Side-chain changes in an antibody Fv against PRTRC system protein C

The target was bacterial PRTRC system protein C: MAIQTTTLTRSFSYGGMTLPDPGKSLSLEDVRDVYAAAYPELVSASIEGPEKRGDNLIYTFKKGVGTKG

The starting binder was an antibody Fv, its heavy chain (HC) and light chain (LC) each numbered sequentially: VH: EVQLVESGGGLVQPGGSLRLSCAASGFTGREPQMNWVRQAPGKGLEWVGEIISLKKGNTTHYAESVKGRFTISRDDSKNSLYLQMNSLKTEDTAVYYCARMEPVPGSGGTSTWVMDPWGQGTTVTVSS VL: DIVMTQTPLSLSVTPGQPASISCKSSQSLDDPVLPPNLNWVLQKPGQSPQRLIYEASNRASGVPDRFSGSGSGTDFTLKISRVEAEDVGVYYCMQGDVPYTFGQGTKLEIK

In silico complex, binder last:
């Protein structure tokens, strides 16, 4: 489904912590890479979701399973 | 502690070019997000642009007032950020600051990005 | 671009008295899951800007507890419960979505 970005926002989750979107133009993998600079274990994390909460889409970074990044 | 020091400011004629540098010290690794912010004499702060450091290569975003004339780059091996300014106009006269985006703990199990620290600034004067 | 409007633009305060600065955004800064991305910075005379408040109400490290921020939607406030001489400078609000935008600044002076 094509959703207008002006009606839904996105955010990210890691370890129970909610992380803001660092840039709406970034791919999910690019967002992971931005946060990997602060949380190095995210370099190979999987990206799950989204989970919809109101007008927000939440993507979760999960460590501990190899991913193709 | 992290410190940022800008350099390269000076007097330049309209239409000229100038390259600013921002040297970072006191931190290790890749800074994921850096910014340039300027302040014209007697005026407020104006964001100039950002650079986001990605494994696949950097991505940049610019304020409309400088798009096509200014280019942000970085050299991670030197912990340095650069601002290349071309086709300079008198309205580009300002003190230019570099600033880091730092992730900090927020409220209720959140994280957020804060613009901190800021450098001391370097002055650019565009005048005939 | 989100326009940030500060009032007043200038404020003269007797030491020990409170001060209050308003910042209004042209669009809501509310988020379904995150606090508002509204920041306050202080530029002391002759110095570069420094962080003060983030997420509308969180004090940055080293900021005295006499500073407090509040607000949501389009209306935000910075308060200083007891102004001290070291608080002089220009206060800016900033919204934290690219393109970042600042208020015009509020100059705080001591009477």
């Amino acid at each position: 489904m094509a959703i207008q970005t002006t009606t839904l926002t996105r955010s990210f989750s890691y370890g129970g912590m909610t992380l803001p979107d660092p840039g709406k133009s970034l791919s999910l993998e690019d967002v992971r890479d931005v946060y990997a600079a602060a949380y190095p274990e995210l370099v190979s994390a999987s990206i799950e979701g989204p989970e919809k909460r109101g007008d927000n889409l939440i993507y979760t970074f999960k460590k501990g399973v190899g991913t193709k990044g | 502690e992290v410190q940022l020091v800008e350099s390269g400011g000076g007097l330049v004629q309209p239409g000229g070019s100038l390259r600013l540098s921002c040297a970072a010290s006191g931190f290790t690794g890749r800074e994921p997000q850096m910014n340039w912010v300027r302040q014209a004499p007697g005026k407020g702060l104006e964001w100039v642009g950002e650079i986001i450091s990605l494994k696949k290569g950097n991505t940049t975003h610019y304020a409309e007032s400088v798009k096509g004339r200014f280019t942000i780059s970085r050299d991670d091996s030197k912990n340095s950020l650069y601002l290349q300014m071309n086709s300079l106009k008198t309205e580009d006269t300002a003190v230019y600051y570099c600033a880091r985006m730092e992730p900090v703990p927020g409220s209720g199990g959140t994280s957020t990005w804060v613009m901190d620290p800021w450098g001391q600034g370097t002055t650019v004067t565009v005048s005939s | 671009d989100i326009v940030m409007t500060q009032t007043p633009l200038s404020l003269s305060v007797t030491p020990g008295q409170p001060a209050s600065i308003s910042c209004k955004s042209s669009q809501s800064l509310d988020d379904p899951v995150l606090p508002p991305n509204l920041n306050w910075v202080l530029q002391k005379p002759g110095q570069s800007p420094q962080r003060l408040i983030y997420e509308a109400s969180n004090r940055a490290s080293g900021v005295p507890d006499r500073f407090s921020g509040s607000g949501s939607g389009t209306d935000f406030t910075l308060k200083i419960s007891r102004v001290e001489a070291e608080d002089v400078g220009v206060y800016y609000c900033m919204q934290g979505d690219v393109p970042y935008t600042f208020g015009q600044g509020t100059k705080l002076e001591i009477k």

Every structure here was computed, and every effect on binding was predicted from those structures rather than measured.

Let's begin with LC Asp31Glu, in CDR-L1. Given this change, predicted binding stayed about level. Neither the aspartate nor the longer glutamate held a steady contact with the target, so extending the acid apparently offered nothing. The starting design remained our reference, the best design so far.

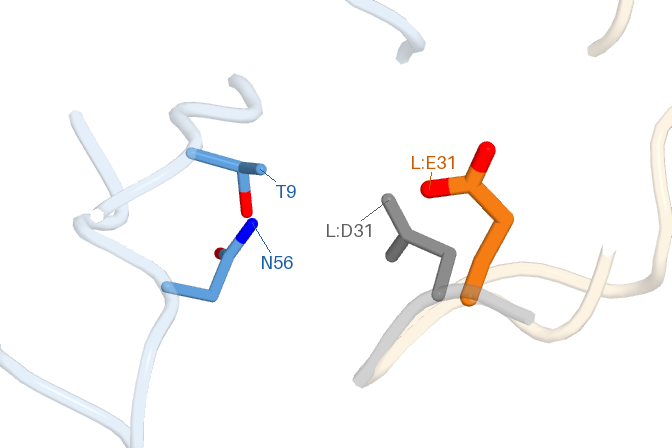
LC Asp31Glu near target Thr9 and Asn56, with the old side chain in gray, the new one in orange and target residues in blue. These views use one predicted model apiece and draw its polar contacts as dashes; the text goes by what most predictions agree on, which may be fewer bonds.

Swapped into the reference, HC Gln33Met greatly boosted predicted binding. In CDR-H1, the glutamine had only grazed target Pro22, whereas methionine settled against both that proline and target Val34. Those are nonpolar surfaces, and a flexible, greasy side chain probably suited them better than a polar amide. This mutant became the reference.

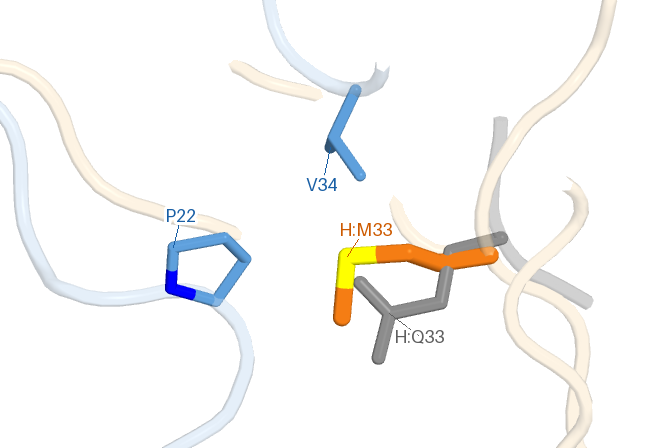
HC Gln33Met with target Pro22 and Val34.

Given LC Val33Lys, the model expected sharply diminished binding. This CDR-L1 valine had rested against target Thr18, Arg53 and Asn56. Lysine gave up those contacts and brought its positive charge close to that of the arginine. Lost packing and repulsion probably both contributed, and the valine stayed.

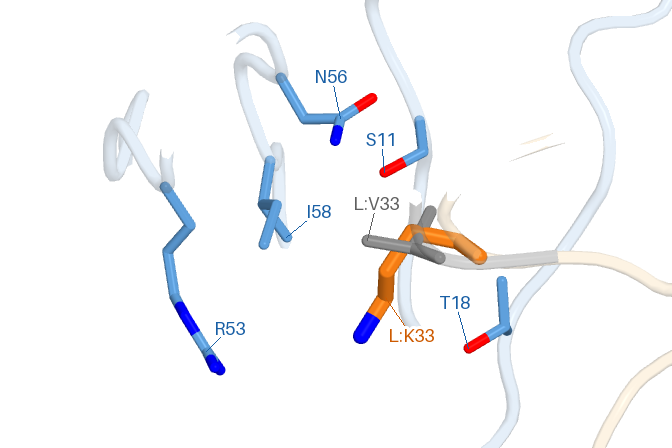
LC Val33Lys with target Thr18, Arg53 and Asn56.

HC Arg30Met, in CDR-H1, was expected to lower affinity substantially. Arginine had held target Asp33 through a salt bridge to its side chain and a hydrogen bond to its backbone. Methionine could supply neither and found no lasting contact. The damage also spread: HC Pro32 came away from target Val34, and HC Lys55 lost its backbone hydrogen bond to target Asp33. The arginine, which was retained, seemed to anchor its surroundings too.

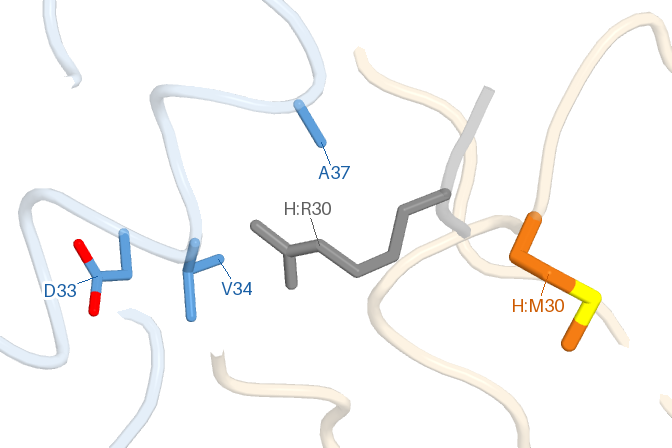
HC Arg30Met with target Asp33, Val34 and Ala37.

The HC Ser111Met mutant took us into CDR-H3, and it was predicted to be a stronger binder than the reference. Serine had touched target Met17 and made a backbone-to-backbone hydrogen bond with target Thr18, on a strand. Methionine kept that bond and reached target Leu19, Pro20 and Tyr35, presumably burying more hydrophobic surface. The change joined HC Gln33Met in the new reference.

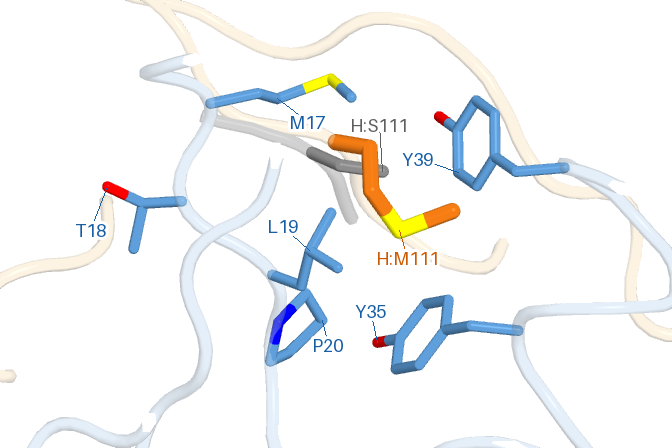
HC Ser111Met with target Met17, Thr18, Leu19, Pro20 and Tyr35.

What about a small side chain there? For HC Met111Ala, predicted affinity went down. The backbone bond to target Thr18 survived, but a methyl group could not maintain the packing against target Leu19, Pro20 and Tyr35, which was the likely cost. Elsewhere, HC Met33 picked up contact with target Val34, while HC Arg30 lost touch with target Ala37. The reference kept its methionine.

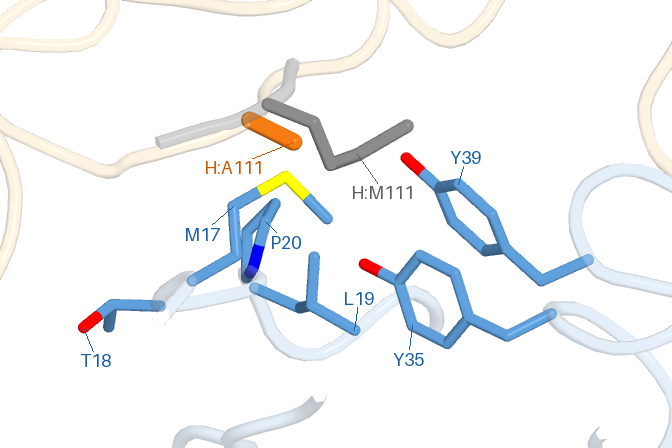
HC Met111Ala with target Thr18, Leu19, Pro20 and Tyr35.

Modelled binding, given HC Gly109Leu, stayed about level. Like the glycine, leucine at this CDR-H3 position bonded through its backbone to the backbone of target Thr18. Its side chain added no steady contact, and the change was not carried forward.

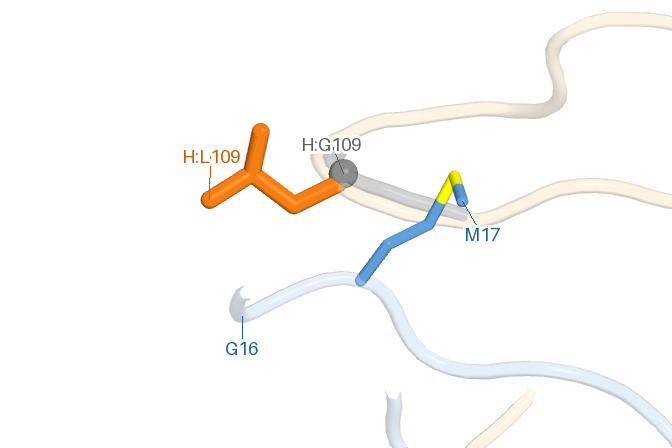
HC Gly109Leu with target Gly16 and Met17.

Introduced into the reference, HC Met111Arg severely impaired predicted binding. Arginine preserved the backbone bond to target Thr18 and the contact with target Leu19, but traded target Pro20 and Tyr35 for packing and a hydrogen bond with target Tyr39. HC Arg30 also slipped off target Ala37. A new hydrogen bond probably could not pay for placing a charge in a largely hydrophobic patch, and the mutant was set aside.

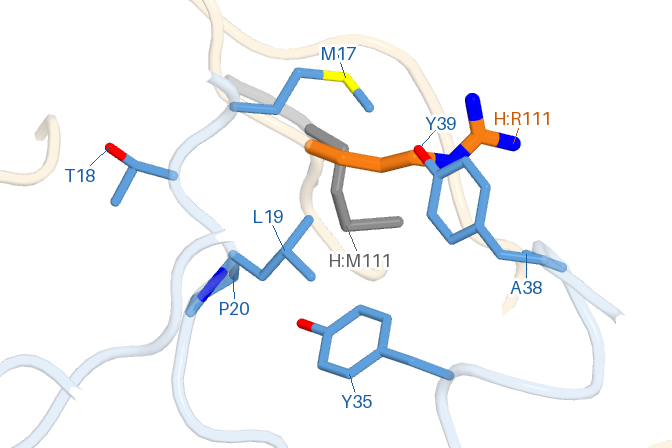
HC Met111Arg with target Thr18, Leu19, Pro20, Tyr35 and Tyr39.

Given HC Met111Phe, the model expected diminished binding. Phenylalanine maintained the backbone bond and lay against target Leu19 and Pro20, but met target Tyr39 in place of Tyr35. So being hydrophobic was not enough. Perhaps a rigid ring could not follow this surface as well as the flexible methionine, which remained in the reference.

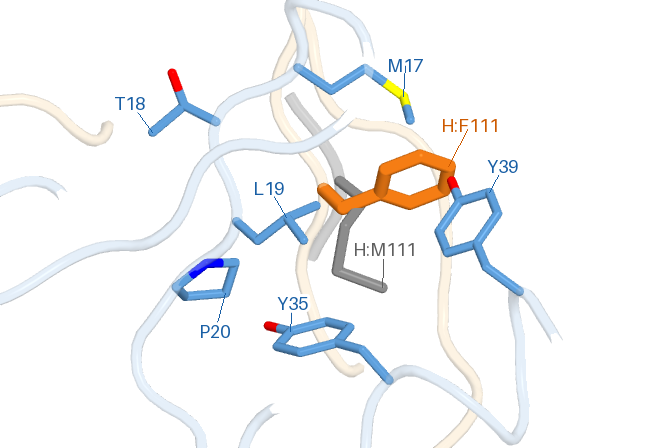
HC Met111Phe with target Leu19, Pro20, Tyr35 and Tyr39.

Back in CDR-L1, LC Leu34Ser was expected to lower affinity by a wide margin. Leucine had covered target Thr18 and Pro20, while the small, polar serine engaged nothing consistently. Next door, LC Val33 lost its contact with target Asn56. This suggested that the leucine both buried surface and helped seat the loop, and it was kept.

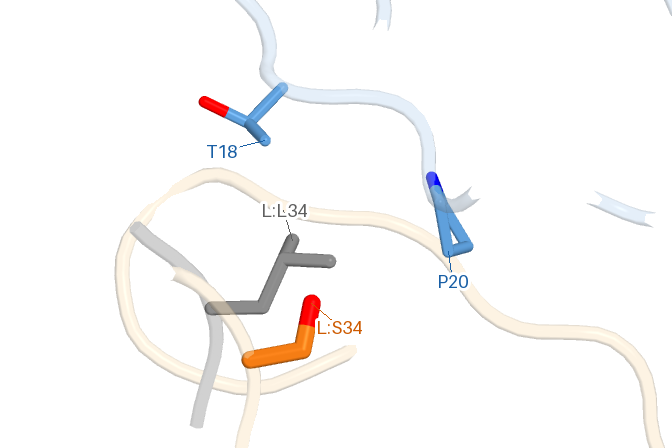
LC Leu34Ser with target Thr18 and Pro20.

The HC Pro103Leu mutant, built from the reference, was the stronger binder by prediction. In CDR-H3, proline had touched target Ala38, whereas leucine leaned on target Tyr35, a helix residue with a broad ring to pack against. Other contacts shifted too. LC Asp31 gained a hydrogen bond to target Thr9 and LC Val33 reached target Ile58, while HC Met111 let go of target Pro20 and Tyr35. The benefit may therefore have come partly from a resettling of the interface. This mutant became the reference.

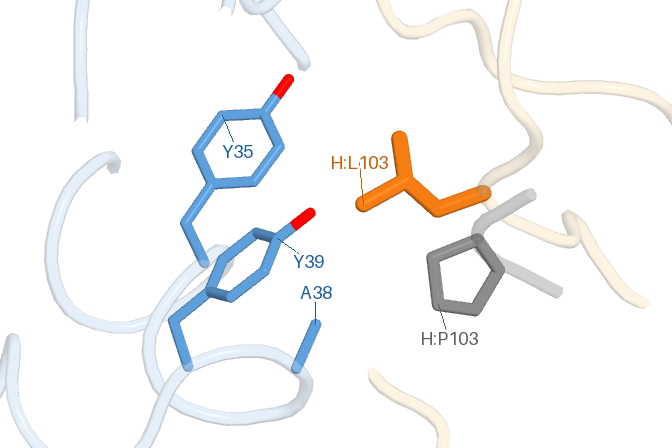
HC Pro103Leu with target Tyr35, Ala38 and Tyr39.

Predicted affinity for HC Leu54Tyr, in CDR-H2, stayed about the same. Leucine had contacted target Asp30, and tyrosine spread across target Leu26, Asp30, Asp33 and Val34, with HC Thr59 also meeting target Leu26. But HC Lys56 lost its packing and salt bridge with target Asp30, and the framework residue HC His61 lost its hydrogen bond to target Ser25. Broader packing apparently just balanced the polar losses, and the reference stood.

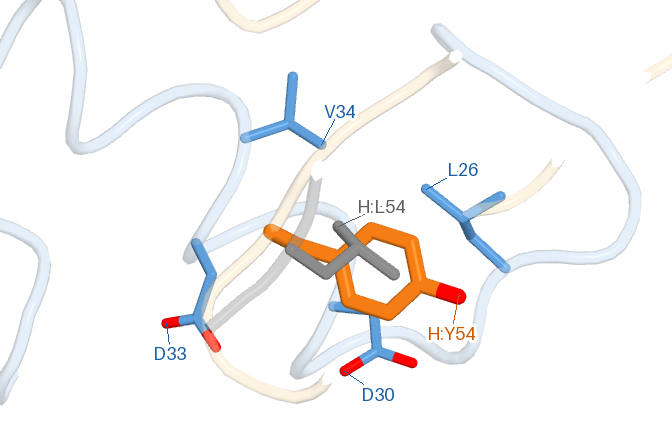
HC Leu54Tyr with target Leu26, Asp30, Asp33 and Val34.

With HC Leu103Tyr, computed binding held roughly level. Tyrosine kept the contact with target Tyr35, extended to target Ala38 and Tyr39, and hydrogen-bonded to the latter. Meanwhile, the bond between LC Asp31 and target Thr9 disappeared, possibly offsetting the local gain. Leucine stayed.

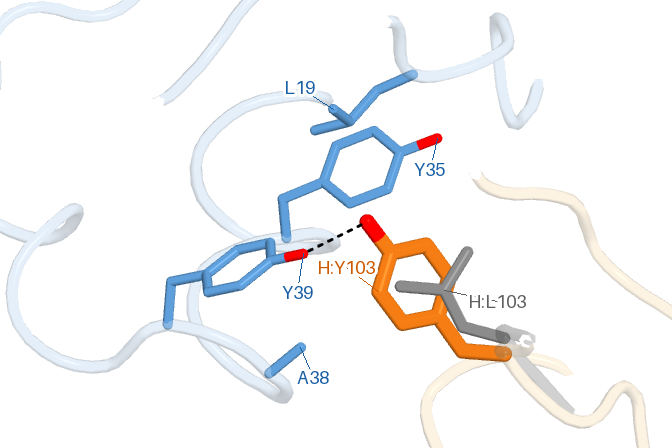
HC Leu103Tyr with target Tyr35, Ala38 and Tyr39.

Swapped into CDR-H3 of the reference, HC Trp113Phe did not appreciably alter predicted binding. Tryptophan had lain against target Val34 and Tyr35 and hydrogen-bonded to that tyrosine. Phenylalanine lacked the bond and sat against target Pro20, Pro22 and Tyr35, while HC Pro32 lost contact with target Val34. Either aromatic ring seemed to serve, so the hydrogen bond looked dispensable. The reference retained tryptophan.

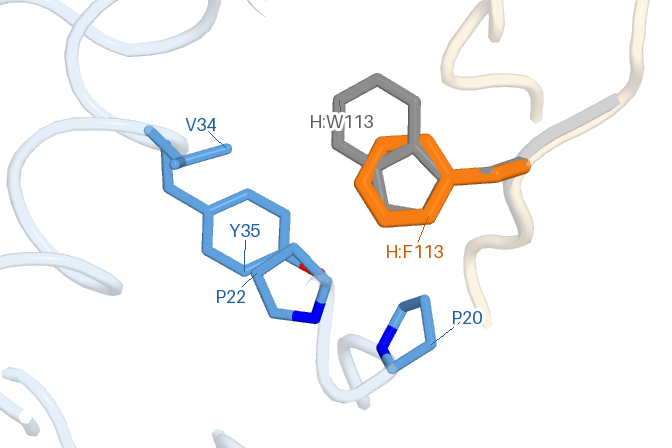
HC Trp113Phe with target Pro20, Pro22, Val34 and Tyr35.

Given HC Gly109Met, the model expected essentially unaltered binding. The backbone bond to target Thr18 persisted and the new side chain touched target Met17, but LC Asp31 lost its bond to target Thr9. The exchange appeared to be even, and it was not adopted.

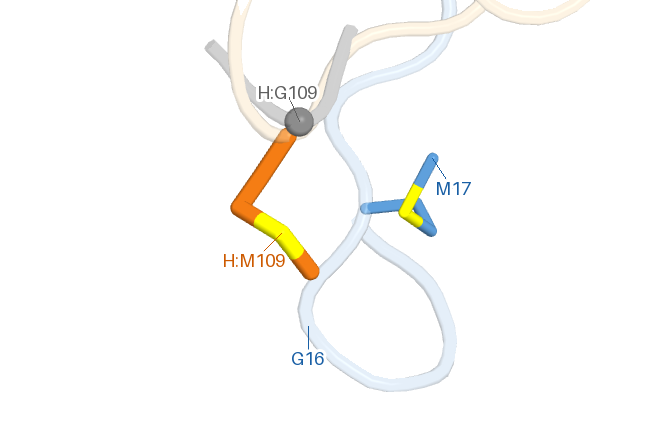
HC Gly109Met with target Gly16 and Met17.

HC Gly109Asn, a polar change at the same position, was expected to leave affinity about intact. Again the backbone bond to target Thr18 held, and again LC Asp31 parted from target Thr9. This time no new contact compensated, which suggested that the LC Asp31 bond was worth little. Glycine remained.

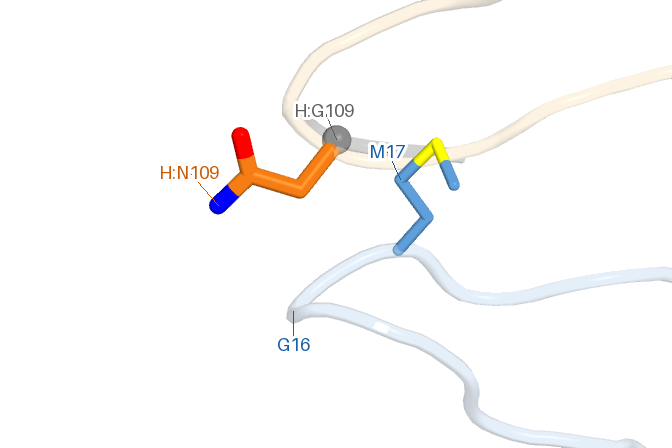
HC Gly109Asn with target Gly16 and Met17.

The HC Lys55Ala mutant, in CDR-H2, was predicted to bind neither more strongly nor more weakly than the reference. Alanine gave up the lysine's packing against target Asp33 but kept the backbone hydrogen bond to it, and LC Val33 lost contact with target Arg53. The lysine had formed no salt bridge with that aspartate, which may explain why its charge could be spared. The reference was unchanged.

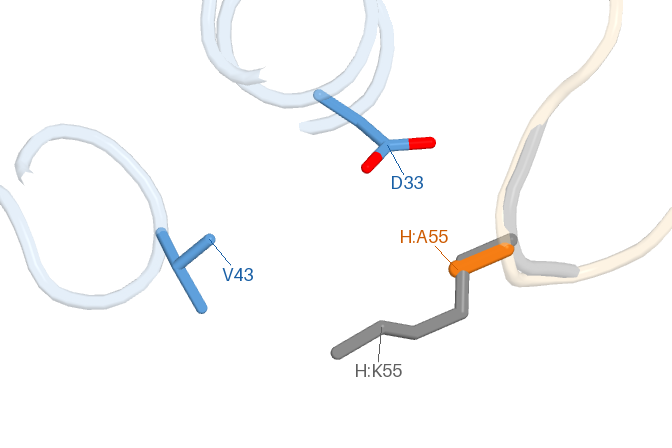
HC Lys55Ala with target Asp33 and Val43.

The best design overall thus carried HC Gln33Met/Pro103Leu/Ser111Met. It was predicted to bind far better than the starting Fv, with a confidently modelled interface.

Its sequence was: VH: EVQLVESGGGLVQPGGSLRLSCAASGFTGREPMMNWVRQAPGKGLEWVGEIISLKKGNTTHYAESVKGRFTISRDDSKNSLYLQMNSLKTEDTAVYYCARMELVPGSGGTMTWVMDPWGQGTTVTVSS VL: DIVMTQTPLSLSVTPGQPASISCKSSQSLDDPVLPPNLNWVLQKPGQSPQRLIYEASNRASGVPDRFSGSGSGTDFTLKISRVEAEDVGVYYCMQGDVPYTFGQGTKLEIK

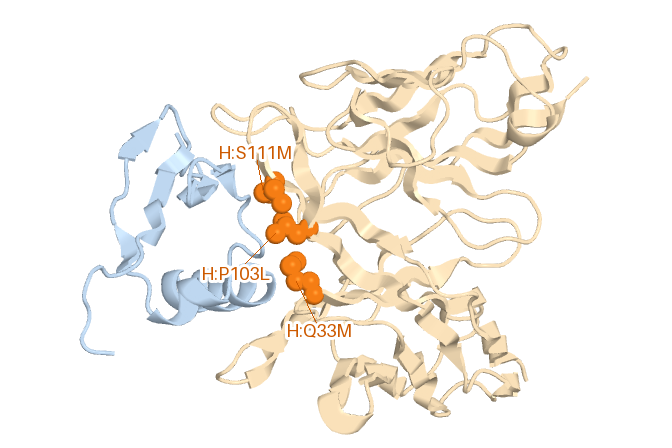
The whole final complex, with the target in pale blue, the binder in pale orange and the side chains of HC Gln33Met/Pro103Leu/Ser111Met as orange spheres.

So what did this target want from a binder? The predictions favored nonpolar side chains over the target surface formed by Met17 through Pro22, together with Val34 and Tyr35. That meant methionine at HC 33 and HC 111, leucine or tyrosine at HC 103, an aromatic ring at HC 113 and leucine at LC 34, with valine beside it at LC 33. They also favored arginine at HC 30, as a charged anchor on target Asp33. At HC 55 and HC 109, the backbone made the hydrogen bonds, and every side chain tried was tolerated.

The predictions argued against removing that arginine anchor, shrinking LC Leu34 to serine, or placing a positive charge beside target Arg53. At HC 111 they disfavored a tiny side chain, a rigid ring and, above all, arginine's charge. Nor did they reward bulk for its own sake, since larger side chains that gained contacts locally could shed others across the interface and leave predicted binding where it had been.